# Side-chain changes in a minibinder against a YceI-like protein

The target is a lipid/polyisoprenoid-binding YceI-like domain-containing protein from Domibacillus.

Target sequence: MTKTKWAVDRAHSSIDFAIRHLMVSNVKGTFHAFSAVIEADPANLTTANIAFTVDLESVDTHNKERDAHLLTPDFFDIDKFPQMTFLANNIVETGENKYDMIGEFSLHGVTRSETFAVTYEGAAKDPAGQEKIGFRARGSINRKDYELNFNKPLETGGVLLGDQVNISLDILASKET

Starting binder sequence: NPKTPEEQEEEQDERMAELYIRMLQQAEERGNDRGIASIIEFMKNRFSPERFERTMEEYERRR

In silico complex, binder last:
Amino acid sequence: MTKTKWAVDRAHSSIDFAIRHLMVSNVKGTFHAFSAVIEADPANLTTANIAFTVDLESVDTHNKERDAHLLTPDFFDIDKFPQMTFLANNIVETGENKYDMIGEFSLHGVTRSETFAVTYEGAAKDPAGQEKIGFRARGSINRKDYELNFNKPLETGGVLLGDQVNISLDILASKET
Amino acid sequence: NPKTPEEQEEEQDERMAELYIRMLQQAEERGNDRGIASIIEFMKNRFSPERFERTMEEYERRR
Repeated sequence: MTKTKWAVDRAHSSIDFAIRHLMVSNVKGTFHAFSAVIEADPANLTTANIAFTVDLESVDTHNKERDAHLLTPDFFDIDKFPQMTFLANNIVETGENKYDMIGEFSLHGVTRSETFAVTYEGAAKDPAGQEKIGFRARGSINRKDYELNFNKPLETGGVLLGDQVNISLDILASKET
Repeated sequence: NPKTPEEQEEEQDERMAELYIRMLQQAEERGNDRGIASIIEFMKNRFSPERFERTMEEYERRR
């Protein structure tokens, strides 16, 4: 039985991150370029096939110097590791419209199992009759687990960054065929 | 279902291989040659040489 394919609506979807500071406001950023495989039956999301691919070069923290530095061997090292990926291998219902999405997260040449908490936001039709589904995913990683160890105060705005990186996906997708 | 650890791992590998094929198909449809190369590199690092070859053969068969 073939699951329905859903295409990400790039104009209404986002992948964001925030790094906690111990003493000050978070450093926040967005990845503007990403793609996803979404093959899902909305009546049973635990059977979905889901993968995300993010082009790390698209990082935007609203600071040109920081964005350029993140691409170097001091951090992402995009000449060697241009993308990060997440491929789901288990989706477990945890409540009404809520799931844990467990999968292989790859970043900076390191792959680890990570879990995203997913809320299914529902389905609707747009004014042209196109069927759409929405979901939100939240997770966190420890950047040290991916060997992203850089933390110089001058280049981080005078403060040390924490190790925890909070990742947020807000996804709207349109039914294909 | 009392699947052995080996059977569970093989099922996960098959699921991951299917996802990589879909990712390759999307990258090809968009003409994203750098994306294709990147995905192939992920697959080489994730799979045994035998499974990598089988997965690439299946991708080619579906083209």

All structures and binding effects described here were predicted by computation, not measured.

## Trial 1: R46I

With R46I, predicted binding was far weaker than for the starting sequence. R46, in the binder's second helix, had packed against the target's E104 and formed a salt bridge with it. Isoleucine is shorter and uncharged, so it cannot pair with a carboxylate. The variant had no reliable bound position, suggesting that the charge pair helped anchor the helix.

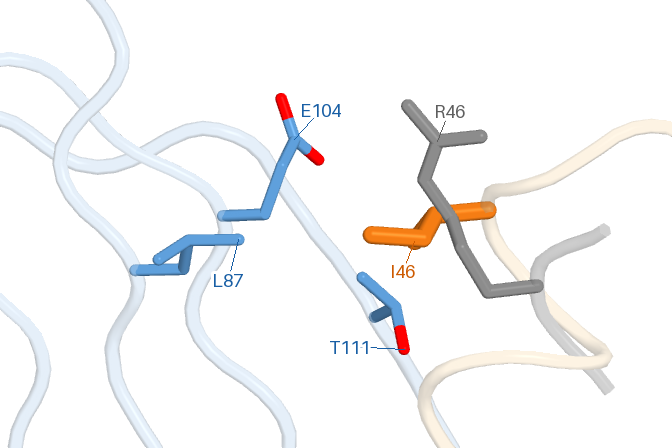
R46I near target L87, E104 and T111, with the old side chain in gray, the new one in orange and target residues in blue. Only one of the repeated predictions is pictured each time, with dashes for its possible hydrogen bonds; a bond that most other predictions lack is treated as absent in the text.

## Trial 2: S38V

S38V made a much poorer predicted binder. In the second helix, S38 had rested against target Q83 and hydrogen-bonded to it. Valine lacks the hydroxyl, and its branched side chain is bulkier and less suited to a helix. Any of these differences could have mattered, but the variant could not be placed on the target with enough confidence to tell them apart.

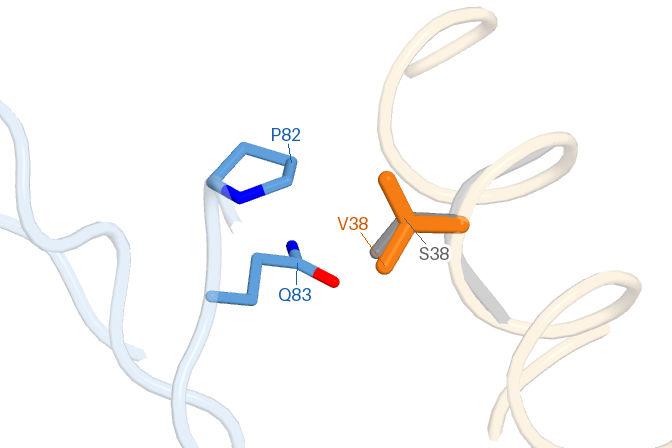
S38V near target P82 and Q83, with the variant overlaid on the earlier design's pose.

## Trial 3: R46E

R46E was predicted to diminish binding sharply. It put a negative charge where arginine had paired with target E104, and again no dependable complex emerged. Repulsion may have contributed, but neutral isoleucine had also fared badly, so losing the arginine was the simplest explanation for both results.

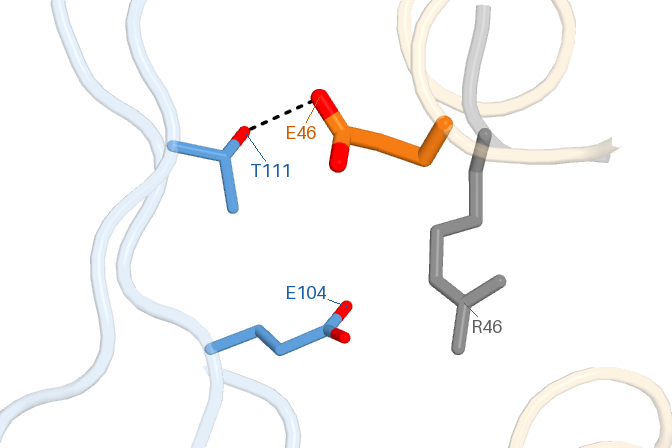
R46E near target E104 and T111.

## Trial 4: M23R

Predicted binding was much weaker after M23R. Methionine in the binder's first helix had packed against A51 and L87, nonpolar residues on the target's strands. Arginine would bring a large charged group onto this patch, where shedding its water would probably be costly. The variant's placement was too uncertain to show new contacts.

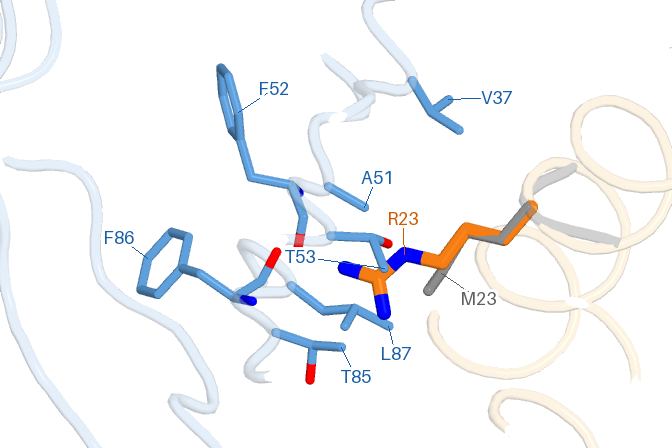
M23R near target A51, T53, T85 and L87, with the variant superimposed on the earlier design's pose.

## Trial 5: Y20F

Y20F gave a better predicted binder. This first-helix position packed against target L87 both before and after losing its hydroxyl, so the local contacts did not explain the gain. Elsewhere, binder N32 gained a hydrogen bond to target D55, binder S38 met target P82, and binder F42 reached target L87. Perhaps the purely nonpolar ring let the helices settle more snugly. The variant became the parent sequence.

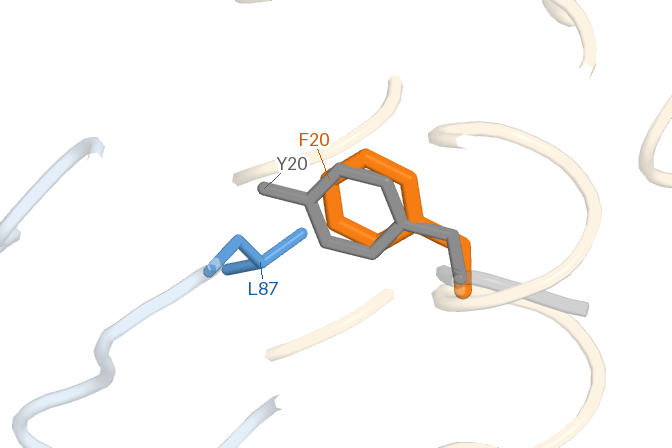
Y20F beside target L87.

## Trial 6: F42L

F42L was predicted to boost binding. In the parent sequence, this second-helix phenylalanine lay against target L87, S106 and T111. Leucine kept the S106 contact and packed on T85, giving up L87 and T111. A smaller, more adaptable side chain may have fitted this part of the sheet better than a rigid ring. The parent sequence now carried Y20F+F42L.

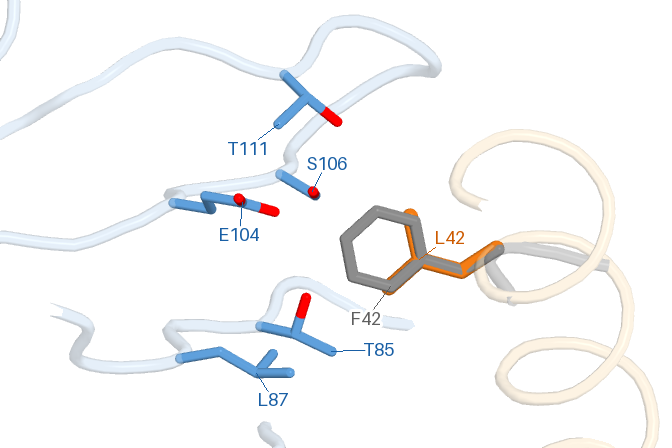
F42L among target T85, L87, E104, S106 and T111.

## Trial 7: L42A

L42A left predicted binding weaker. Where leucine had packed against target T85 and S106, alanine made no lasting contact. Its methyl group was presumably too short to span the gap, so the benefit of shrinking this side chain had a limit. L42 stayed.

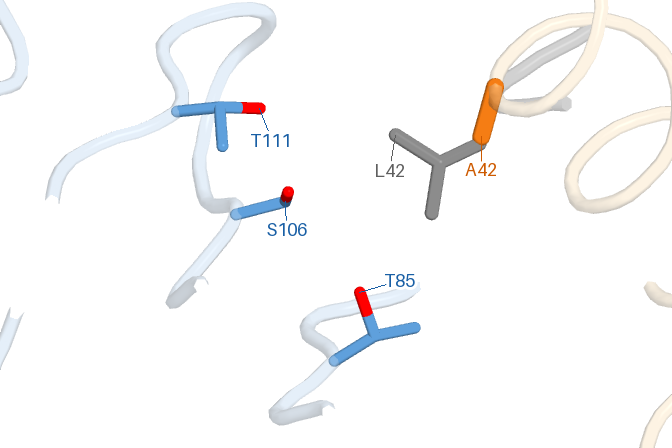
L42A near target T85, S106 and T111.

## Trial 8: L42Q

Predicted binding was about the same with L42Q. Glutamine replaced leucine's packing with hydrogen bonds to target T85 and S106, whose hydroxyls make natural partners for an amide. Binder R34 also gained a salt bridge to target D79 and a contact with P82, without a net benefit. Taken together, the position 42 variants suggested that medium size mattered more than polarity. The parent sequence kept leucine.

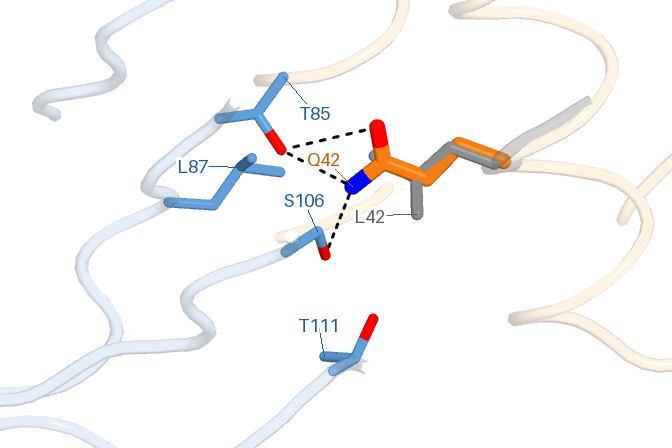
L42Q near target T85, L87, S106 and T111.

## Trial 9: R22E

R22E had little effect on predicted binding. In the first helix, R22 had packed on target K5 and V37, forming a salt bridge with E39 while sitting near the positive charge of K5. Glutamate still touched V37 but reversed the arrangement, pairing with K5 and lying near the negative E39. Either charge met both attraction and repulsion, which may explain the even trade. Binder R30 also gained a hydrogen bond to target S35 and a salt bridge to D55. The change was not kept.

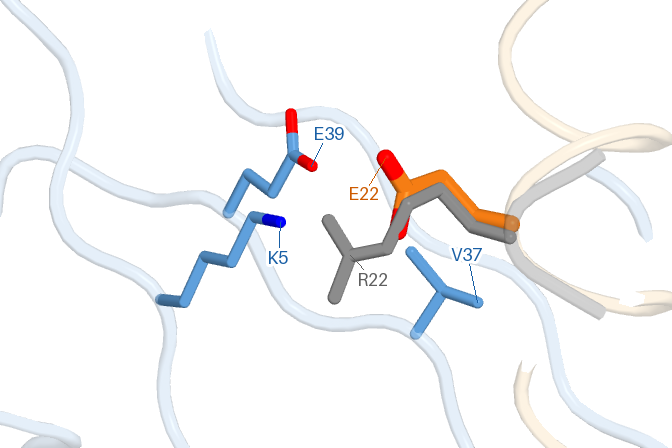
R22E beside target K5, V37 and E39.

## Trial 10: N32A

The N32A variant was a poorer predicted binder. N32, in the loop between the binder's helices, had hydrogen-bonded to target D55, whereas alanine had no stable target contact. The lost bond was a plausible cause, although asparagine can also help a loop hold its turn. N32 was retained.

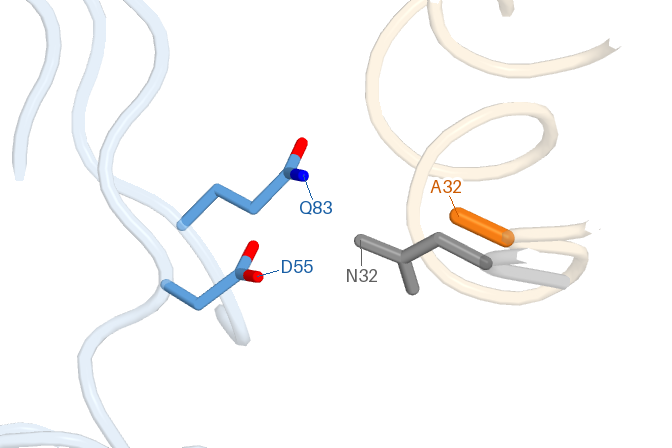
N32A near target D55 and Q83.

## Trial 11: M16F

M16F made predicted binding stronger. Methionine in the first helix had packed against target L87 and N89. Phenylalanine preserved those contacts and extended to A88 and E104, while binder L19 gained a contact with target A51. The broad ring probably covered this stretch of sheet more fully. M16F joined Y20F+F42L in the parent sequence.

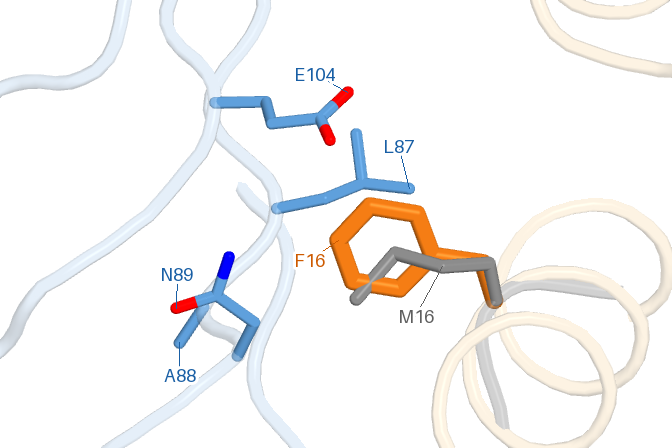
M16F against target L87, A88, N89 and E104.

## Trial 12: R22Q

R22Q was a comparable predicted binder to the new parent sequence. Glutamine stayed against target V37 and exchanged the E39 salt bridge for a hydrogen bond. It also gave up the contact with K5 and the like-charge pairing there. Weaker attraction may have been offset by relief from repulsion. R22 remained.

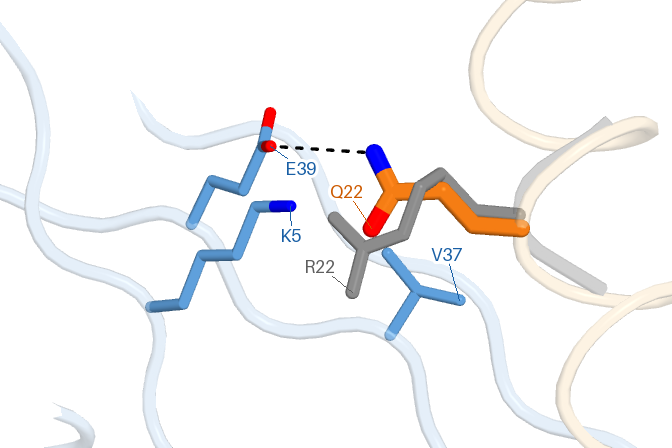
R22Q beside target K5, V37 and E39.

## Trial 13: R22E

Tried with F16 in place, R22E again left predicted binding essentially unchanged and was not adopted. As before, glutamate bridged to target K5 instead of E39, sat near the like charge of E39 and packed on V37. Positive, neutral and negative side chains had all performed similarly here, and all had touched V37.

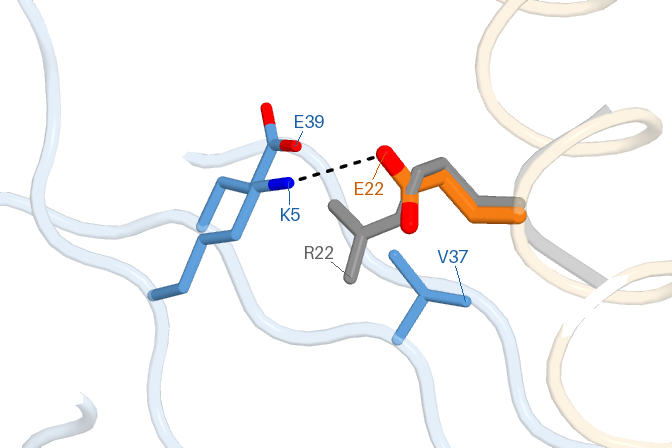
R22E near target K5, V37 and E39.

## Trial 14: R30I

R30I was predicted neither to boost nor to diminish binding appreciably. This first-helix arginine only grazed target S35, and isoleucine made no persistent contact. There was apparently little to lose at this edge of the interface. The parent sequence kept R30.

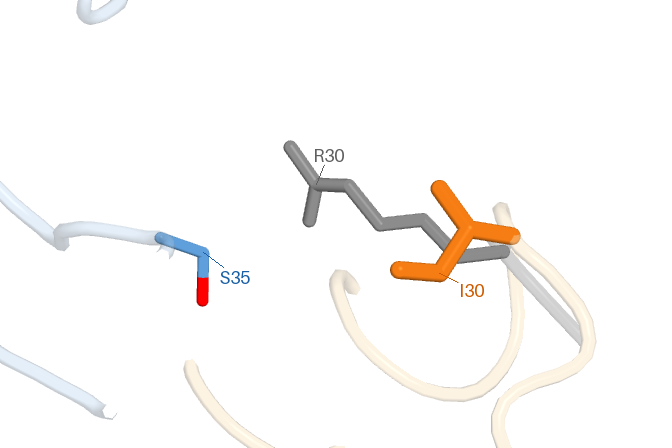
R30I near target S35.

## Trial 15: I39L

With I39L, predicted binding held roughly steady. In the second helix, isoleucine had only brushed target Q83, and leucine lightly touched Q83 and T85. Neighboring binder S38 lost its packing against Q83. Swapping these similarly sized nonpolar residues seemed merely to rearrange marginal contacts, and I39 stayed.

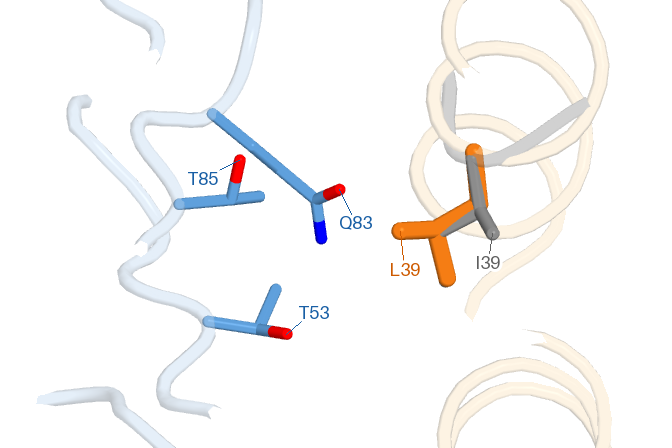
I39L near target T53, Q83 and T85.

## Trial 16: Q26L

Q26L produced no clear shift in predicted binding. Glutamine in the first helix had hydrogen-bonded to the backbone of target A36. Leucine could not make that bond but packed against V37, and the nonpolar contact may have compensated. The change was not carried forward.

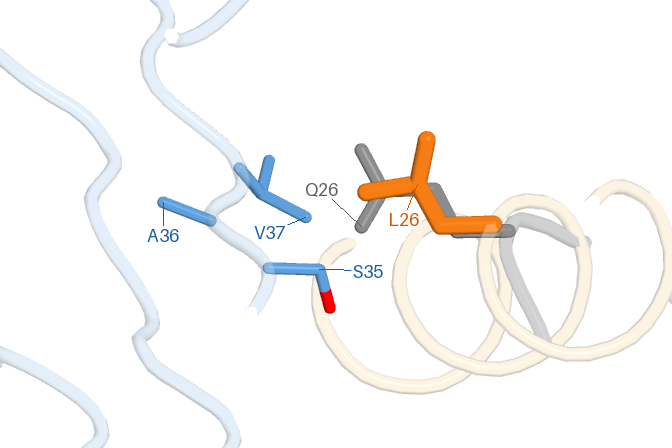
Q26L beside target S35, A36 and V37.

## The final design

The best design carried M16F+Y20F+F42L. It was a far better predicted binder than the starting sequence, and its interface was modelled with confidence.

Final binder sequence: NPKTPEEQEEEQDERFAELFIRMLQQAEERGNDRGIASIIELMKNRFSPERFERTMEEYERRR

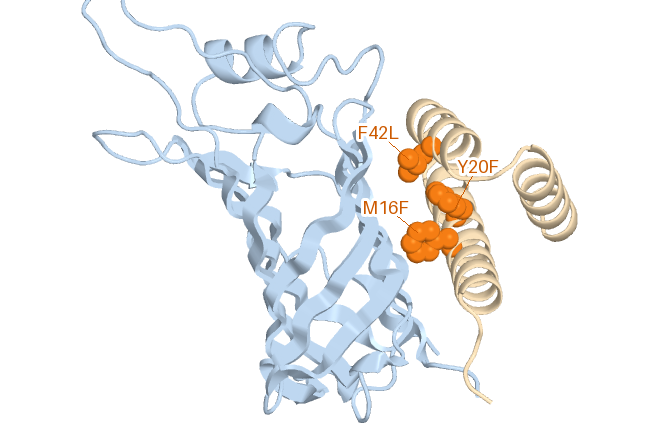
The final complex, with the target in pale blue, the binder in pale orange and side chains that differ from the start as orange spheres.

## What this target wants from a binder

The predictions favored nonpolar coverage of the target's sheet around L87 and A51, supplied by binder F16, L19, F20 and M23. Phenylalanine was preferred to methionine at 16 and to tyrosine at 20. L19 packed broadly but was never varied. At binder position 42, facing target T85 and S106, medium-sized leucine or glutamine suited best.

Around this patch, the predictions favored keeping binder R46 opposite target E104 and small, polar S38 against Q83. Binder N32 was also worth keeping, although its bond to target D55 was not among the final model's contacts. Binder positions 22, 26, 30 and 39 tolerated the alternatives tried, without gain.

The changes most predicted to diminish binding were arginine at 23, valine at 38, and isoleucine or glutamate at 46. Trimming position 32 or 42 to alanine was also disfavored.